Interviewer: The target is a protein from Ochrophyta containing the N-terminal domain of the ATP synthase F1 delta/epsilon subunit. Its sequence is: MLSRSSTVAKTLLSRTRGVAARSFSSEATEAATSVSLNFSVPYESIYEGASVESVIIPGTEGEYGVTANHVPYVAQMKPGILTVQFDATESEQYFVAGGYAVTHANSVTDVVCVEAVKVDDLDASAVSANYEAAKSAAASAASGSQEEAEAQIDMEVNKTMGAALGLTLG

The starting design is a 77-residue minibinder: MENEEAFKKYFRTTEVTLRGLGLSPDEVKKEIKIIAKGFYEKLAEQFEKAKDSDSKELKKLFKEMIEYFKKYLKLIE

Folding the sequences together gives this model.
């Protein structure tokens, strides 16, 4: 009765290159000038104590950046783009489906998402097709219906993904 | 307590993401249940670790999210 297809799908959706993407130039010298980032989804850790210059978090109250000296803060995230700035030249963008971020007094930031995917792993043609399907569904749905609300979310998600991929949708 | 519509975006967004990775509608429905349970379990674990915290904001956030995800899990069963 246990589902193996769910495990496979989860592996595909939560894949990252892992914490090997440490781009700090002087870990032993200036650790106090960086954020220690923990970034995970329910079944996988994407980063564990990765030293990063900053993280840009899509909070429900607005997008904000976290650096080493950021005050303690708790944010609920909305679906959007989370950006990890490893250093001046290297960064990674993730589309996140929501979750929370907690910045502690000791320069540790914990980010836990319902789901997260590297923007580079998204399929641009699939995003474009899904946007068009959602647009059509929204146009066909009764005003104020659950179908309309869901289609509007689908449009917004694919538009956000598309913008991160360099597409112009809607 | 409130932001039901905000939390609905979490799961609809996750659904769209899974569809974009090639899962069928039936596979997506199954995965959403597993993801929701996993996230709820993570929230519950984190809340237990944080209940001695001095941060009212942290405890409030986890309590609100736990309450919503608990209701959501019942709705999709």
């Amino acid at each position: 009765m246990l589902s193996r297809s769910s495990t496979v799908a989860k592996t595909l959706l939560s894949r990252t290159r892992g914490v090997a993407a440490r781009s700090f130039s002087s870990e032993a010298t200036e650790a106090a000038t960086s954020v220690s980032l923990n970034f995970s989804v329910p079944y996988e850790s994407i980063y564990e104590g990765a030293s990063v210059e900053s993280v840009i978090i899509p909070g429900t109250e607005g997008e904000y950046g976290v650096t080493a000296n950021h005050v303690p803060y708790v944010a609920q995230m909305k679906p959007g783009i989370l950006t990890v700035q490893f250093d001046a030249t290297e960064s990674e963008q993730y589309f996140v489906a929501g979750g929370y971020a907690v910045t502690h007094a000791n320069s540790v930031t914990d980010v836990v998402c319902v789901e997260a995917v590297k923007v580079d792993d998204l399929d641009a043609s699939a995003v474009s097709a899904n946007y068009e399907a959602a647009k059509s569904a929204a146009a066909s749905a009764a005003s104020g219906s659950q179908e309309e609300a869901e289609a509007q979310i689908d449009m917004e998600v694919n538009k956000t993904m598309g913008a991160a991929l360099g597409l112009t949708l809607g | 307590m409130e932001n039901e519509e905000a939390f609905k975006k979490y799961f609809r967004t996750t659904e769209v993401t899974l569809r974009g990775l090639g899962l069928s509608p039936d596979e997506v429905k199954k995965e959403i249940k597993i993801i929701a349970k996993g996230f709820y379990e993570k929230l519950a674990e984190q809340f237990e670790k944080a209940k001695d915290s001095d941060s009212k904001e942290l405890k409030k956030l986890f309590k609100e999210m736990i309450e919503y995800f608990k209701k959501y899990l019942k709705l999709i069963e």

How does it sit?

Designer: The structures and binding outcomes here are all computed predictions, not measurements. The binder uses three helices. On the first, Tyr10 lies against target Pro79, Gly98, Gly99 and Val114, while Arg12 reaches an acidic target helix. The second sets Phe39 and Leu43 against target Tyr100. The third brings Phe62 and Met65 to that same tyrosine, and Leu58 and Leu61 to the strand carrying target Val74. Each design is compared with the parent, meaning the best so far.

Interviewer: Take I35V with K42N. In the binder's second helix, Ile35 rests on target Val114 and Lys42 on target Val112. Would this design be preferred over the parent?

Designer: No, neither is predicted to bind better, so the parent stays. Val35 still reaches Val114, while Asn42 only grazes target Tyr100 and Val112. New contacts from binder Thr17 and Leu18 may offset the shorter side chains.

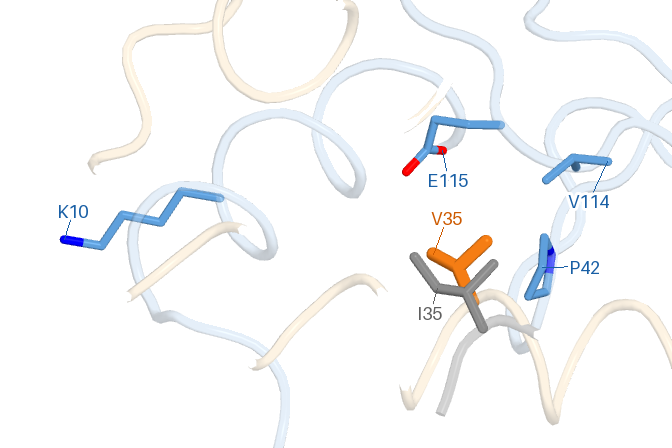
I35V beside target Pro42, Val114 and Glu115, with the old side chain gray, the new one orange and target residues blue. In every panel, a dashed line is a polar contact in that particular model; a bond that most other predictions lack is treated as absent in the text.

Interviewer: S55E changes a binder loop serine that just brushes target Val74. Is it worse at binding?

Designer: No, the predictions are comparable. Glu55 makes no lasting contact with the target, and the serine probably had little to lose.

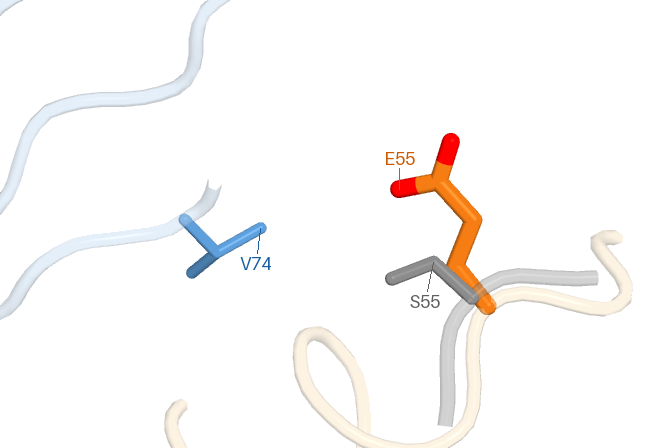
S55E with target Val74.

Interviewer: Binder Arg12 lies against target Glu150 and Ile153 and forms salt bridges to Glu150 and Asp154. Is R12K favourable?

Designer: It is predicted to be neutral. Lys12 keeps the packing but loses the salt bridges. A long, positive side chain may be enough beside this acidic helix, even without close pairing.

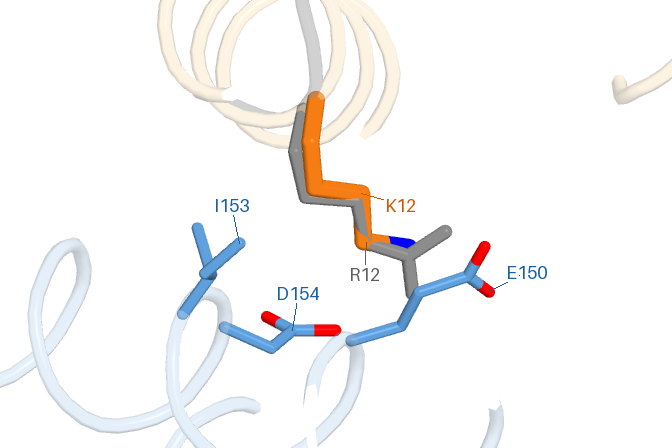
R12K with target Glu150, Ile153 and Asp154.

Interviewer: Binder Leu21 and Glu31 skim target Leu12 and Ser5, respectively. Good or bad for binding: L21F with E31D?

Designer: Neither, in the models. Phe21 settles against target Arg4 and Val117, and Asp31 faintly touches target Ser3 and Arg4. Extra contact at this edge brings no evident gain.

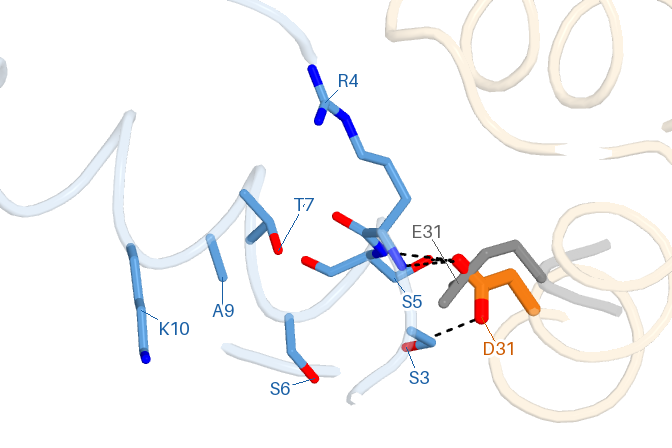
E31D near the target's N-terminal stretch, including Ser3, Arg4 and Ser5.

Interviewer: Glu57, in the binder's third helix, hardly reaches target Val74. How does E57L compare with the parent in affinity?

Designer: Its predicted affinity matches closely. Leu57 is just as marginal against Val74, so it probably buries too little surface to benefit from being hydrophobic.

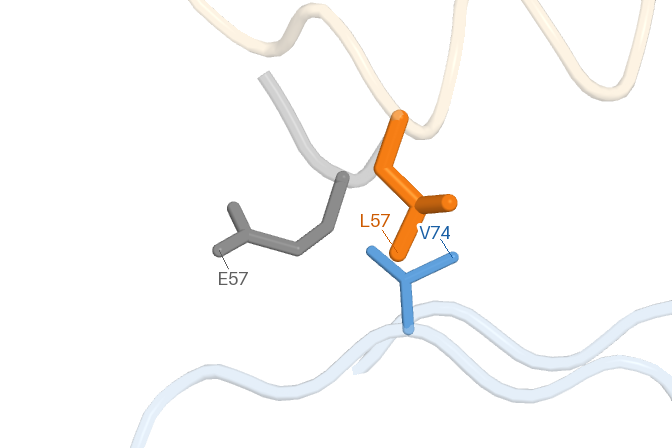
E57L with target Val74.

Interviewer: Binder Tyr10 hydrogen-bonds to target Gln76 and the backbone of Met77 and Gly99, and lies against Pro79, Gly98, Gly99 and Val114. Would Y10R be preferred?

Designer: No, the parent is predicted to bind better. Arg10 keeps only a glancing contact with Gln76. Glycines leave room for a ring to lie close to the backbone, and a flexible, charged side chain seems poorly suited to that largely nonpolar site.

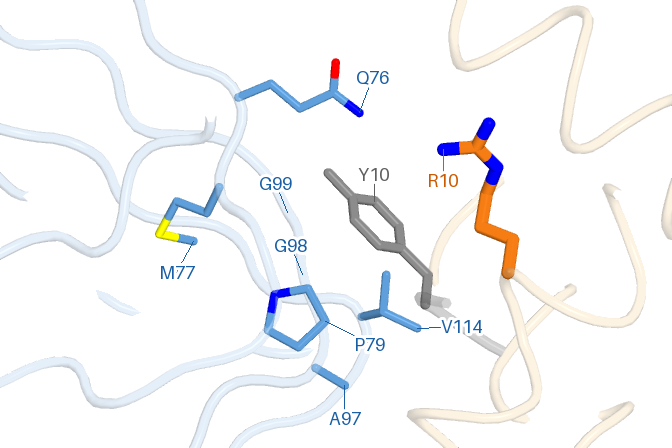
Y10R with target Gln76, Met77, Pro79, Gly98, Gly99 and Val114.

Interviewer: Back at binder Glu57, on the fringe of target Val74, is E57R worse than the parent?

Designer: No, they are comparable in the prediction. Arg57 merely brushes target Glu61. With acidic, hydrophobic and basic residues performing alike, this position appears to contribute little.

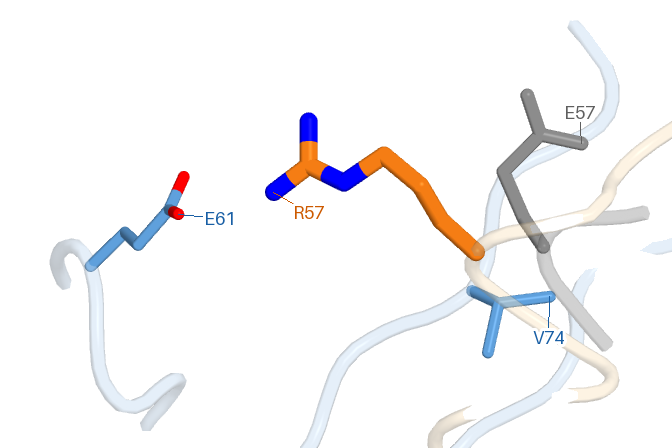
E57R with target Glu61 and Val74.

Interviewer: Binder Glu31 grazes target Ser5, and Phe39 nestles among target Pro42, Gly99, Tyr100, Val112, Cys113 and Val114. Is E31S with F39Y favourable?

Designer: The computed effect is neutral, although the binder shifts position. Ser31 meets target Leu12, and Tyr39 keeps the phenylalanine's partners apart from Pro42. Retaining an aromatic ring probably preserves most of the fit.

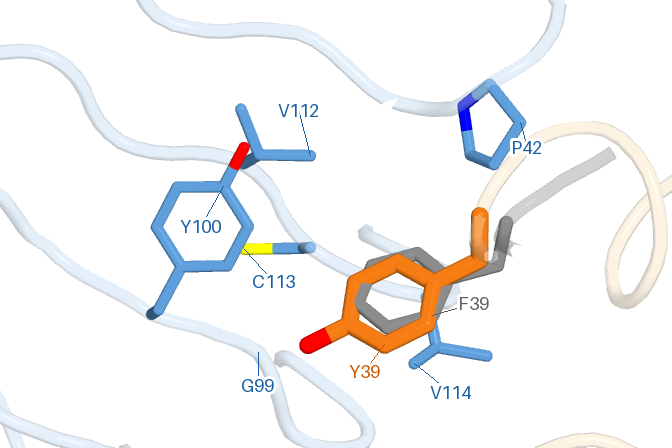
F39Y with target Pro42, Gly99, Tyr100, Val112, Cys113 and Val114.

Interviewer: Binder Gly20 has no consistent target contact, and Gly38 makes a backbone hydrogen bond to target Tyr43. Good or bad: G20A with G38L?

Designer: Good, by prediction, and this design becomes the parent. Leu38 packs against Tyr43, Ala20 lightly touches target Asn130, and binder Leu21 gains contact with target Val117. Leucine offers the ring a nonpolar surface, and replacing glycines may steady both helices. Since the substitutions come together, neither can take the credit alone.

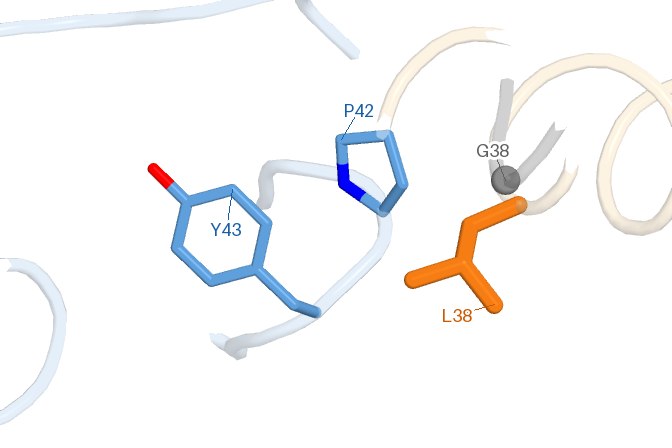
G38L with target Pro42 and Tyr43.

Interviewer: In this parent, binder Lys9 only skims target Pro79, Ile153 and Glu156. How does K9V compare?

Designer: It is predicted to outperform the parent and is carried forward. Val9 sits against Pro79, and binder Tyr10 gains contact there too, though binder Asn3 and Phe7 leave target Gln76. A compact hydrophobic side chain probably suits the proline ring better than a mobile lysine does.

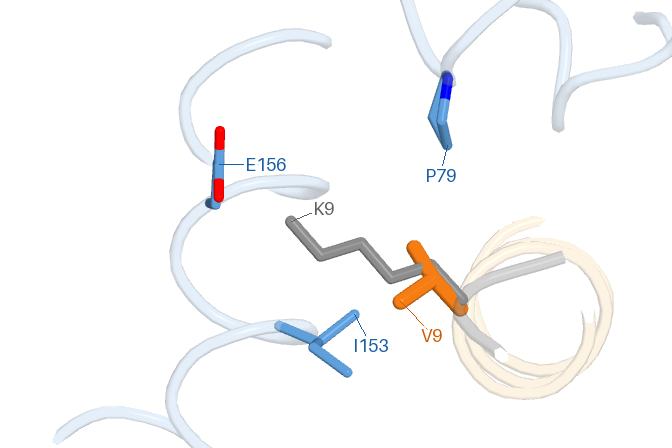
K9V with target Pro79, Ile153 and Glu156.

Interviewer: Binder Arg12 still packs against target Glu150 and Ile153, with salt bridges to Glu150 and Asp154. Would R12V be preferred?

Designer: No, modelled binding favours the parent. Val12 keeps the packing without the salt bridges, and binder Arg19 pairs with Asp154 instead. Lysine also loses those bridges, yet is tolerated in the earlier parent, so the likelier cost is giving up positive charge or length here.

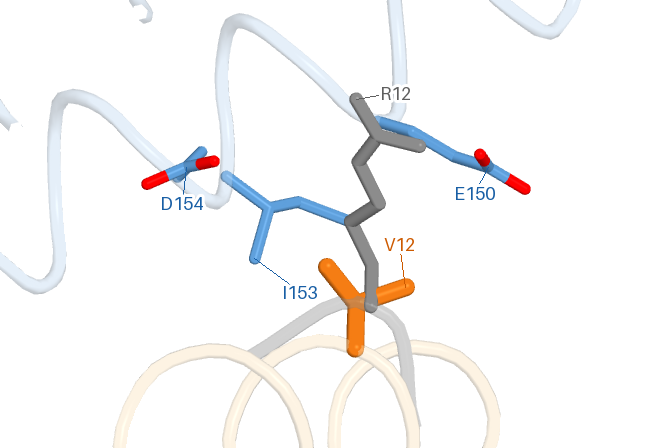
R12V with target Glu150, Ile153 and Asp154.

Interviewer: Y10L replaces the binder tyrosine that hydrogen-bonds to target Gln76, Met77 and Gly99 and covers the patch from Pro79 to Val114. Is it worse?

Designer: No, predicted binding is comparable, and the parent stays. Leu10 loses the hydrogen bonds but still packs against target Gly98 and Val114. Set beside arginine, this suggests that nonpolar filling matters more than those bonds.

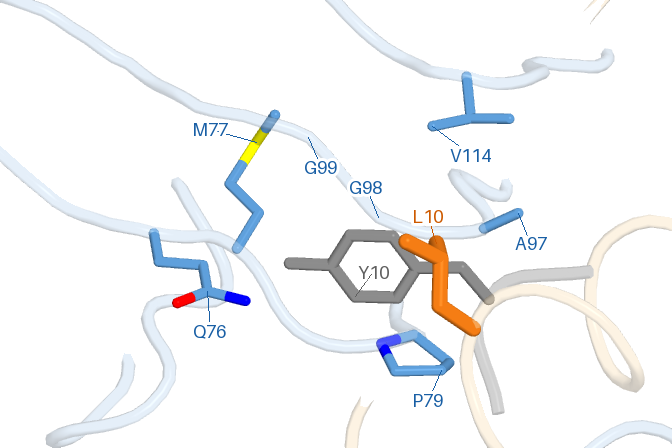
Y10L with target Gln76, Met77, Pro79, Gly98, Gly99 and Val114.

Interviewer: Leu43, in the binder's second helix, rests on target Tyr100. Is L43F favourable?

Designer: No, it is predicted to be strongly unfavourable. Phe43 still touches Tyr100, but contacts disappear across all three helices: binder Tyr10 with target Pro79, Ile35 with target Val114, and Leu58 with target Val102. The bulkier ring may crowd the site and disturb how the bundle sits.

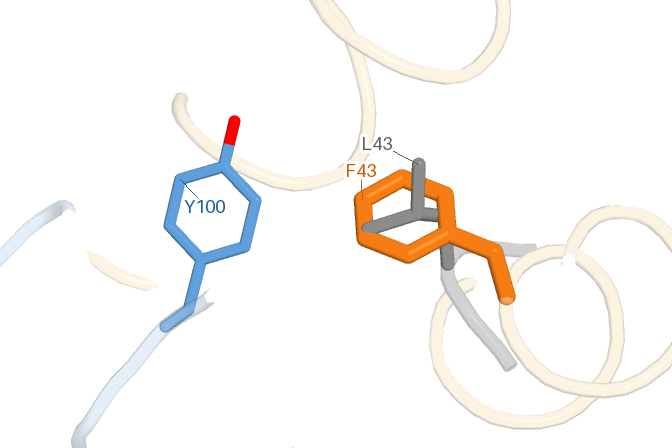
L43F with target Tyr100.

Interviewer: Binder Leu61 lies across target Val74 and Gln76. Good or bad: L61V?

Designer: Bad for predicted binding. Val61 has no stable hold on the target, and binder Tyr10 and Ile35 lose contacts as well. Valine is probably too short to reach the strand, and it is also less suited to a helix.

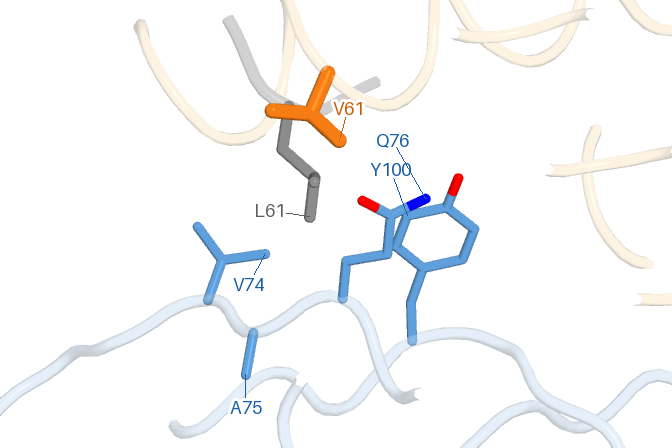
L61V with target Val74, Ala75, Gln76 and Tyr100.

Interviewer: One turn along, binder Met65 contacts target Gln76 and Tyr100. How does M65L compare?

Designer: It closely matches the parent in the models and is not kept. Leu65 retains Tyr100 but not Gln76. A similarly sized hydrophobic residue against the tyrosine seems sufficient.

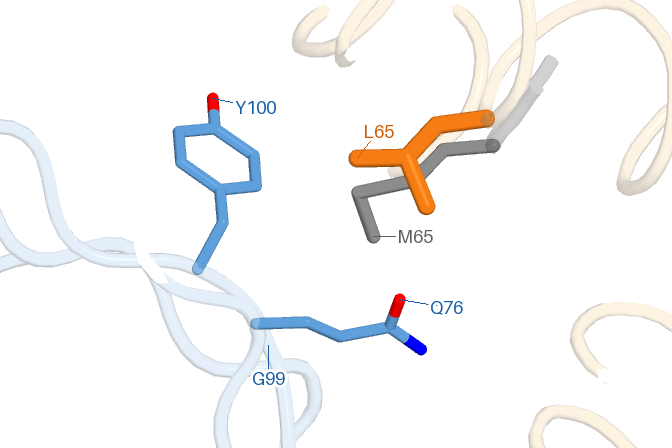
M65L with target Gln76, Gly99 and Tyr100.

Interviewer: Binder Val16 touches target Asp154 and Val157, while Phe39 touches target Pro42, Tyr100, Val112 and Val114. Would V16I with F39L be preferred?

Designer: No, the parent is expected to bind far better. Ile16 keeps both partners, but Leu39 loses Tyr100 and Val112, and binder Tyr10 loses target Gly99. Removing the ring is a plausible cause, given that tyrosine is tolerated there, but the pair does not separate it from V16I.

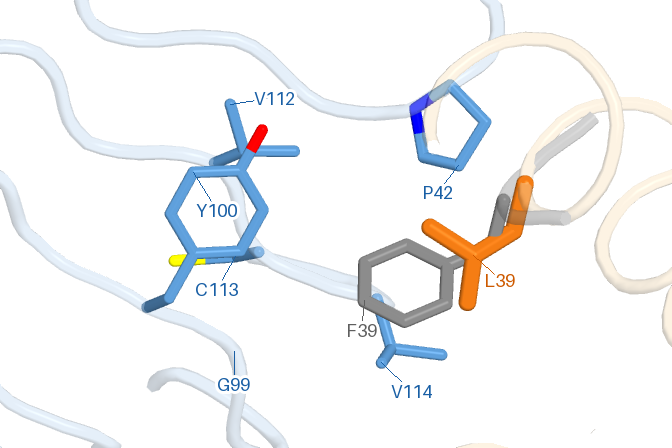
F39L with target Pro42, Tyr100, Val112 and Val114.

Interviewer: Ala6, early in the binder's first helix, just grazes target Gln76. Is A6L worse?

Designer: No, it is predicted to bind better and becomes the parent. Leu6 makes only light contact with target Thr60, Gln76 and Met77, while binder Tyr10 loses its hydrogen bond to Gln76. The contacts do not really explain the gain.

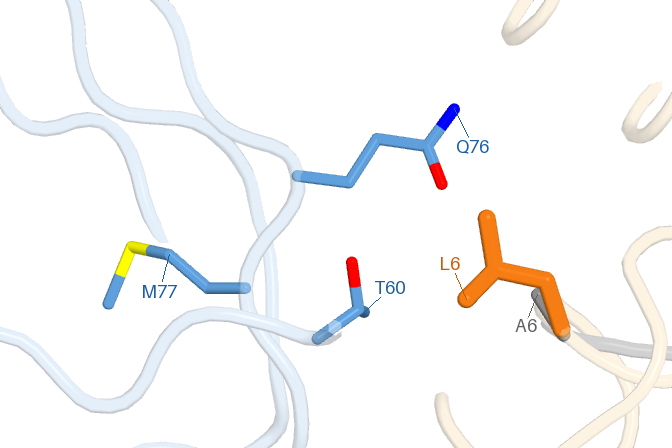
A6L with target Thr60, Gln76 and Met77.

Interviewer: Binder Lys42 leans on target Val112, and Phe62 on target Tyr100. Is K42I with F62S favourable?

Designer: No, the prediction is much worse. Ile42 packs against target Pro42 and Val112, but Ser62 makes no lasting contact, and binder Phe39 also loses Tyr100. Serine may leave a gap in the hydrophobic cluster around that tyrosine, though K42I could share responsibility.

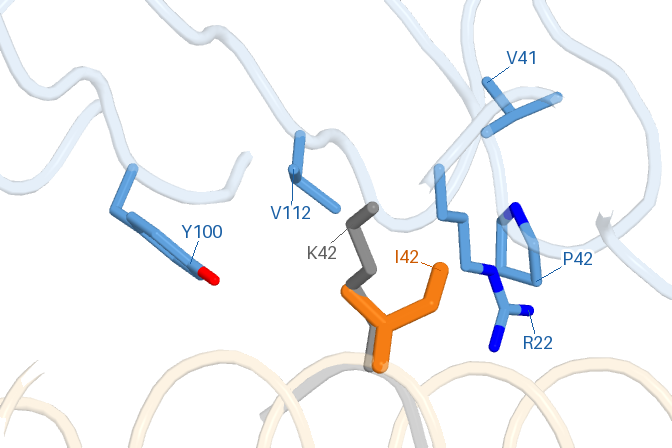
K42I with target Pro42, Tyr100 and Val112, the old binder laid onto the new pose.

Interviewer: Which design is best overall?

Designer: The one carrying A6L, K9V, G20A and G38L. It is predicted to bind far better than the starting design, with a confidently modelled interface. Its sequence is: MENEELFKVYFRTTEVTLRALGLSPDEVKKEIKIIAKLFYEKLAEQFEKAKDSDSKELKKLFKEMIEYFKKYLKLIE

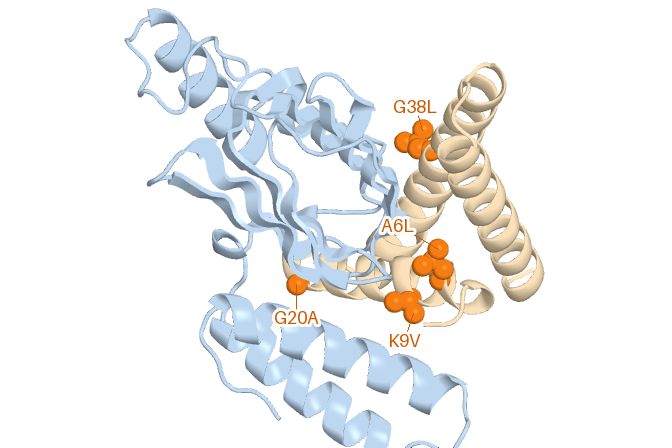
The whole final complex, with the target pale blue, the binder pale orange and side chains that differ from the start as orange spheres.

Interviewer: What does this target want from a binder?

Designer: The predictions favour a well-fitted hydrophobic cluster around target Tyr100 and its neighbouring strands. On the binder, that means an aromatic ring at 39, leucine at 43, phenylalanine at 62, methionine or leucine at 65, and leucine's reach at 61 toward target Val74 and Gln76. The evidence for 39 and 62 comes from paired substitutions and is less certain.

Along the binder's first helix, they favour tyrosine or leucine at 10 over target Gly98 and Val114, valine at 9 against target Pro79, and a long, positive residue at 12 facing target Glu150 and Asp154. Leucine at 6 helps for unclear reasons, and Ala20 with Leu38 helps as a pair, the leucine meeting target Tyr43. Positions 55 and 57 appear permissive. The models argue against arginine at 10, valine at 12 or 61 and phenylalanine at 43, and suggest caution about removing the rings at 39 and 62.